Redesigning a minibinder against ribosomal protein uL6

The target is large ribosomal subunit protein uL6 from Chloroflexus aggregans: MSRIGKRPITVPKGVQVTIGEQNLVTVKGPKGTLTQKLHPDMIIKQEGDVITVQRPSDEKLHRSLHGLTRTLINNMIVGVTQGWQRALEINGVGYRAQLEGKTLVLNLGFSHPVRIEPPPNISYIVGERKSANDPLSLTVVGIDKQQVGEEAARIRSLRPPEPYKGKGIKYLEEKIRRKAGKAGKAK

The starting binder, 69 residues long, is: MFWHISIALDEDGDVMATWYPSDELMEYTEFGYDENGEAYLDAVIDVEDDDELMERLDELEDLFEELIQ

The site centers on the target's basic strand, K175 to R178, which pairs with the binder's second strand. Around it lie target loops, including P161 to Y164, a strand carrying W84 to R86, and helices bearing T71 and K145. All structures and outcomes here are computed, not measured. Each design is compared with the parent sequence, the best one so far.

The first change, E61G, is a predicted loss for binding. In the binder's helix, E61 forms salt bridges with target R177 and K179. Glycine gives up that charge and may loosen the helix, and the complex no longer models reliably.

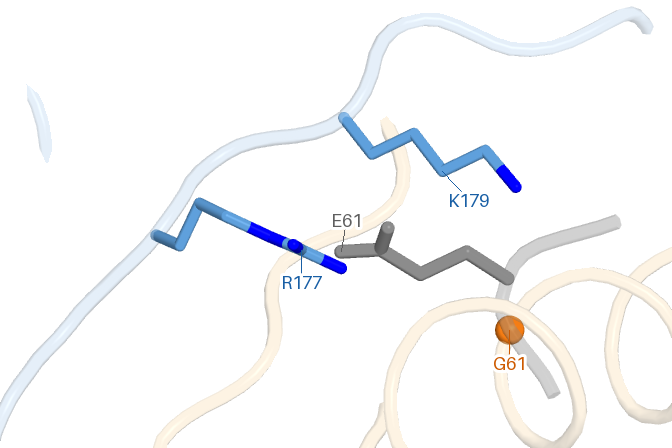
E61G near target R177 and K179, with the old side chain gray, the new one orange and target residues blue. Each close-up shows one of several predicted models, with close polar atoms joined by dashes; the description keeps to bonds found in a majority of the models.

With Y20K, the binder is expected to associate less readily than the parent sequence. Y20, on the pairing strand, rests against target Y171 and E174. Lysine yields no trustworthy placement, so I can only suspect that the ring is missed.

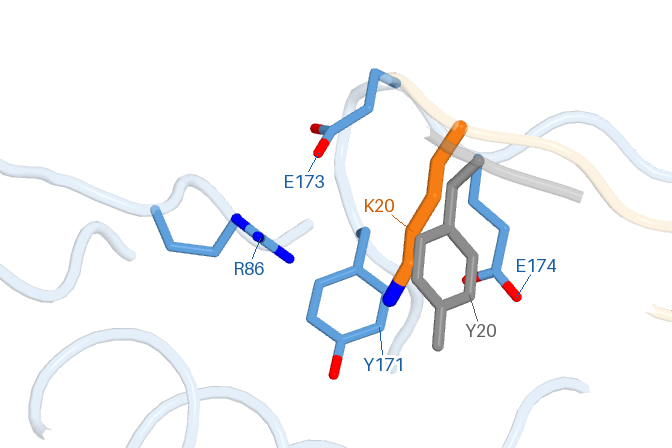
Y20K with target R86, Y171, E173 and E174.

D62V pushes predicted binding downward. D62, in the helix, only grazes target K179, and the variant's docking is uncertain. So faint a contact explains little, though valine is a poor helix former.

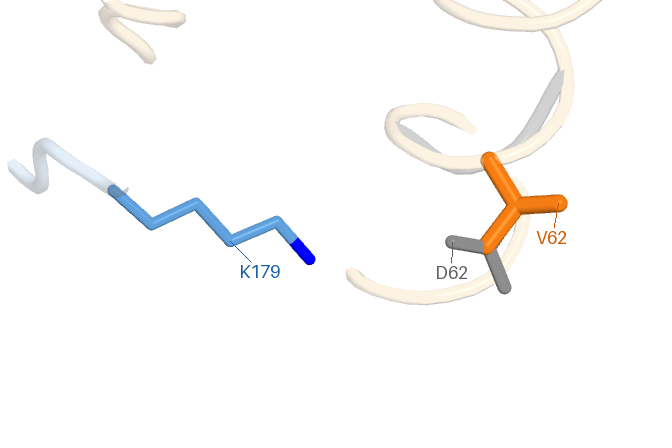
D62V, superimposed on the earlier design's pose, near target K179.

The D23W variant looks like a far better binder in the models. The loop aspartate pairs with target R86 and K145; tryptophan instead lies against both, and against W84, Q85, V148 and G149. Binder P21 also gains a backbone hydrogen bond to R86. Covering this patch apparently outweighs pairing its charges. D23W joins the parent sequence.

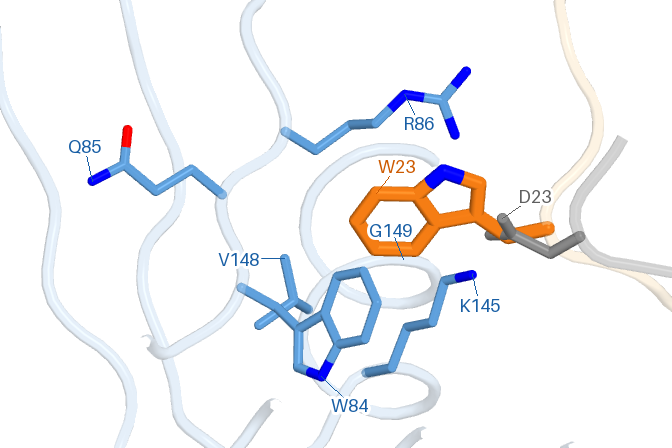
D23W with target W84, Q85, R86, K145, V148 and G149.

Y20N is predicted to bind far worse, and is dropped. Asparagine still touches target Y171 and E174 and adds E173, but the bond from binder P21 to R86 disappears. Together with the lysine result, this suggests that a broad ring seats this end of the strand.

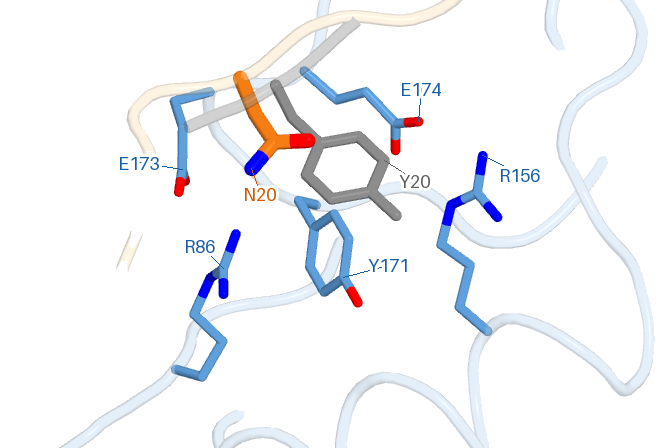
Y20N with target R86, R156, Y171, E173 and E174.

P21I is a non-event for predicted binding. At the end of the pairing strand, isoleucine keeps proline's packing on target E173 and its backbone bond to R86. It adds a backbone bond to E173, without evident benefit, and P21 stays.

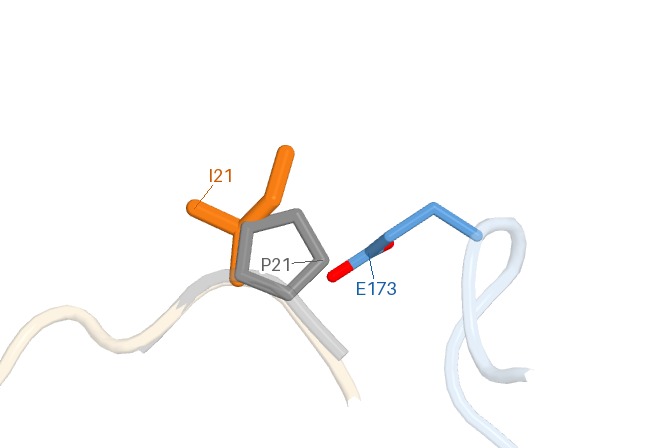
P21I beside target E173.

With E65Y, the binder should associate about as readily as before, by the models. This helix position exchanges a hydrogen bond to the backbone of target K182 for packing on G181 and K182. It seems an even trade, and E65 remains.

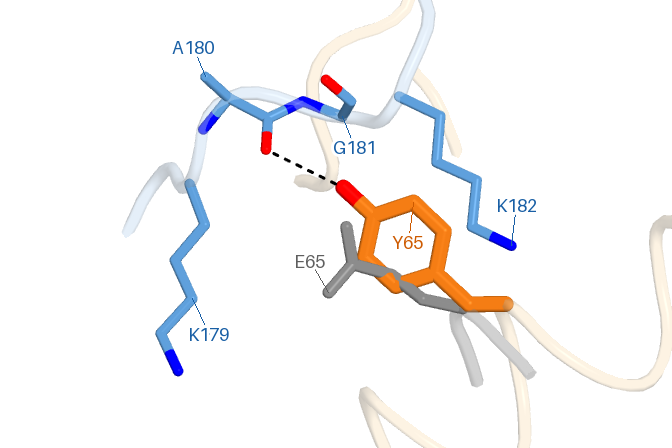
E65Y with target K179, A180, G181 and K182.

D14M moves computed binding upward. Early in the pairing strand, D14 makes salt bridges with target R178 and K185 and touches K179 and A180. Methionine gives up the bridges and lies along R178, K179 and A180, while binder D62 gains a bridge to K182. The long hydrocarbon stems of arginine and lysine plausibly suit a flexible nonpolar partner. D14M is carried forward.

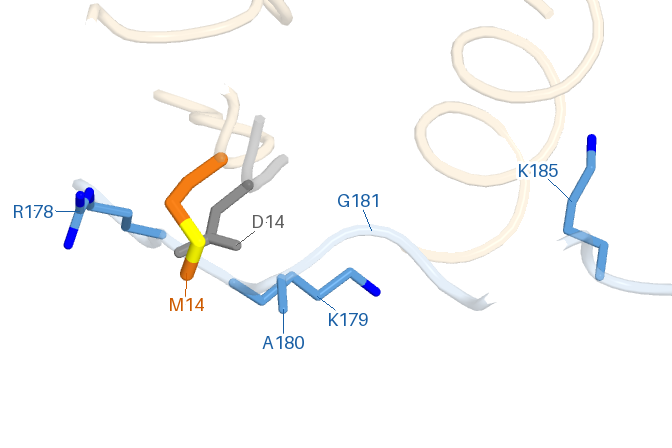
D14M with target R178, K179, A180, G181 and K185.

The M16Q variant models as a worse binder than the parent sequence. M16 reaches from the pairing strand to target P161, P163 and I176. Glutamine loses P161, and binder D62 loses its bridge to K182. A polar amide probably suits this nonpolar surface poorly.

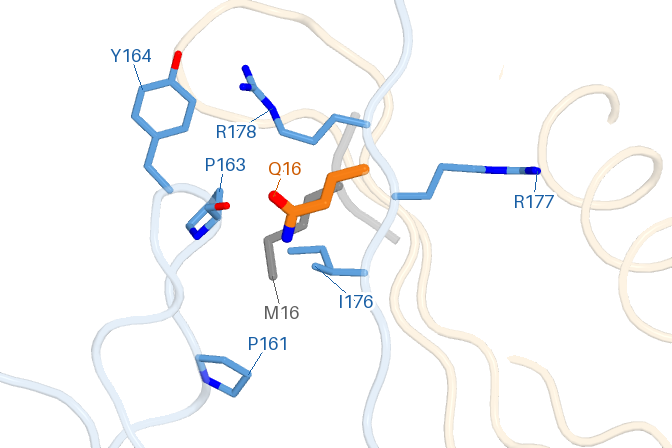
M16Q with target P161, P163, Y164, I176, R177 and R178.

D62N brings no predicted gain or loss. The helix's salt bridge to target K182 becomes a hydrogen bond, so the charge itself appears dispensable here.

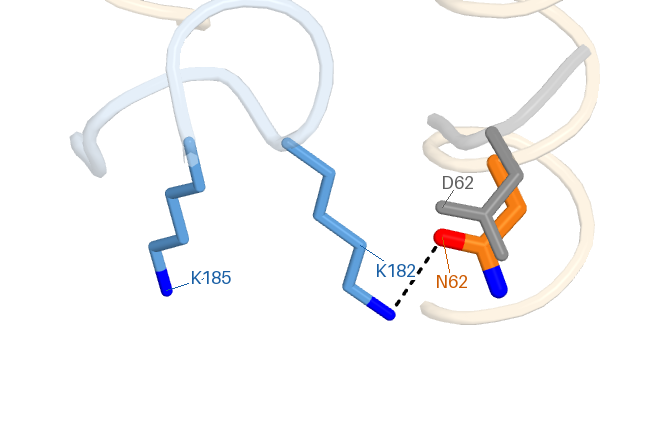
D62N near target K182 and K185.

D62E is likewise neutral for modelled binding. The longer acid scarcely reaches target K182, while binder W23 recovers a contact with W84 that had lapsed. D62 stays, though its bridge seems to matter little. The valine result, on an earlier parent, may reflect shape more than charge.

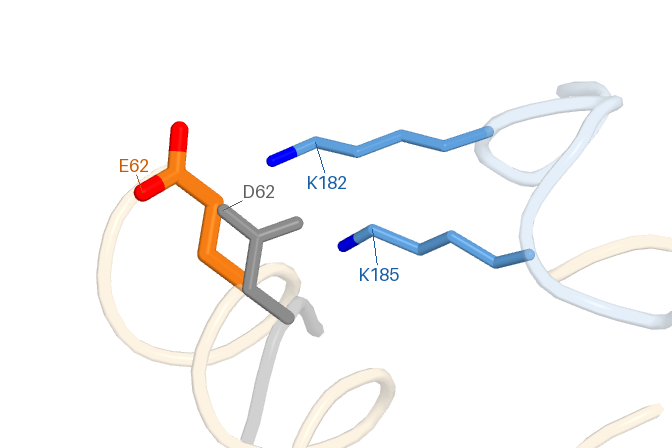
D62E near target K182 and K185.

With M16W, the binder is predicted to associate more readily. Tryptophan keeps methionine's contacts with target P163 and I176, leaves P161, and adds E162 and R178. Elsewhere, binder D10 gains packing and a hydrogen bond with Y164, and W23 touches W84; M14 slips off K179, and E65 lets go of G181 and K182. Set against glutamine, this suggests the position rewards a large, mostly nonpolar surface. M16W enters the parent sequence.

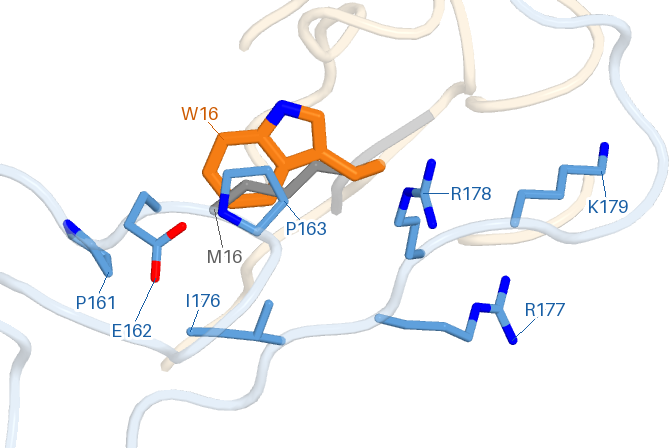
M16W with target P161, E162, P163, I176, R177 and R178.

E61R lowers expected binding. The helix glutamate, which bridges to target R177 and leans on K179, gives way to a positive charge close to R177. Binder W19 loses its packing on I176, and L57 its packing on R177. Repulsion likely contributes, but glycine also fares worse, so the common thread is the missing acid.

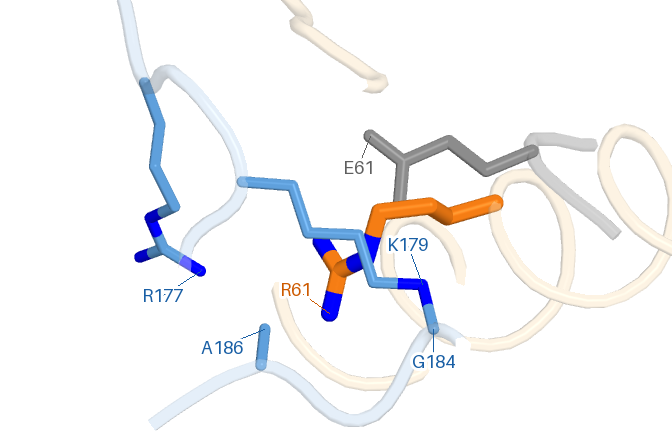
E61R with target R177, K179, G184 and A186.

The L57V variant looks neither better nor worse in the models. In the helix, leucine packs against target R177, whereas the shorter valine only brushes it, and binder W19 loses touch with I176. Neither contact seems essential, and L57 is retained.

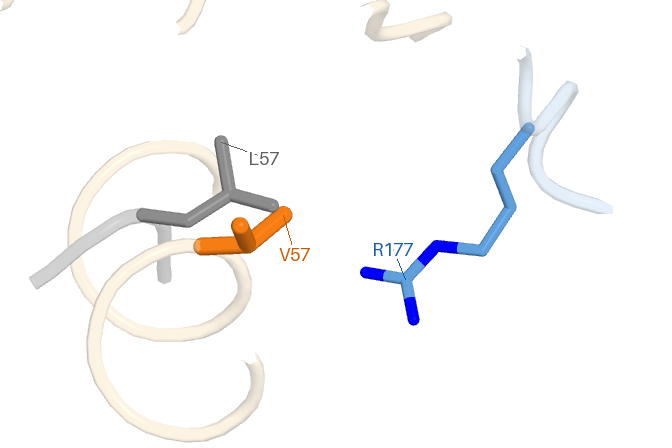
L57V beside target R177.

D46T leaves predicted binding about where it was. D46, on the binder's fourth strand, just skims target M1, and threonine finds no consistent partner. There is apparently little to lose here.

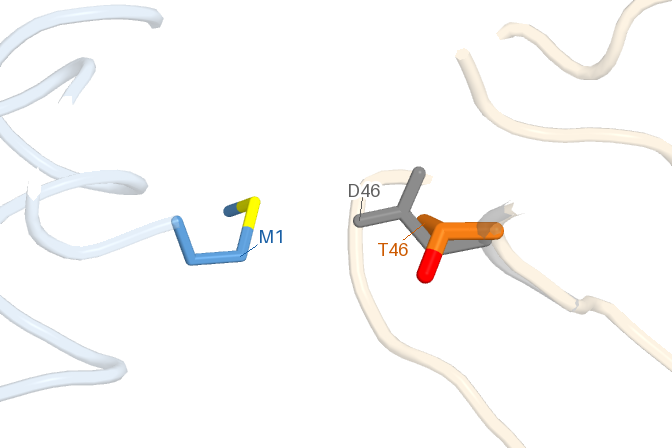
D46T near target M1.

L25A makes no real difference to computed binding. The loop leucine sits on target L68 and T71; alanine has no lasting contact, while binder E65 picks up packing on K182. That helical patch seems to contribute little, and L25 stays.

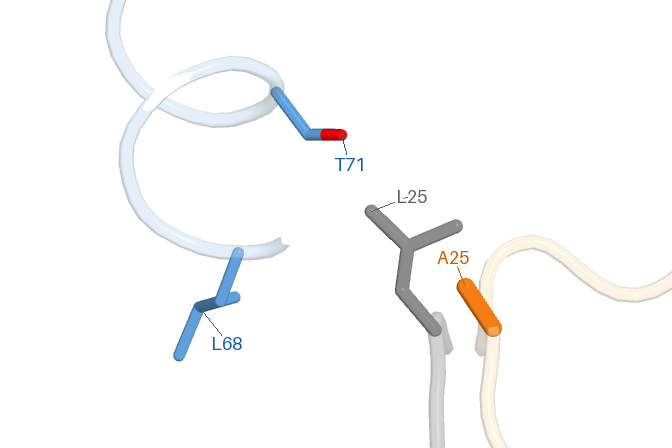
L25A with target L68 and T71.

The best design combines D14M, M16W and D23W, and is predicted to bind far better than the start, with a confidently modelled interface: MFWHISIALDEDGMVWATWYPSWELMEYTEFGYDENGEAYLDAVIDVEDDDELMERLDELEDLFEELIQ

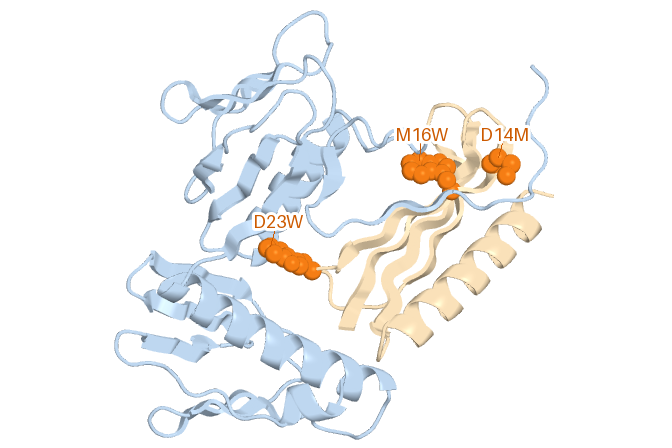
The whole final complex, target pale blue and binder pale orange, with side chains that differ from the start as orange spheres.

The predictions favor a binder whose strand pairs, through the backbones of V15, A17 and W19, with target K179, R177 and K175, and which spreads large side chains around that pairing. They favor tryptophan at binder position 23, over the target patch around R86 and K145; tryptophan at 16, against P163 and I176; methionine at 14, along R178 and A180; and tyrosine at 20, beside Y171 and E174. Although the site is basic, acids are not favored everywhere: glutamate at 61, facing R177, is worth keeping, while the aspartates at 14 and 23 model better when replaced.

The models argue against lysine or asparagine at 20, glutamine at 16, glycine or arginine at 61, and valine at 62. Binder positions 21, 25, 46, 57 and 65 tolerate the changes tried, as does 62 when it stays polar.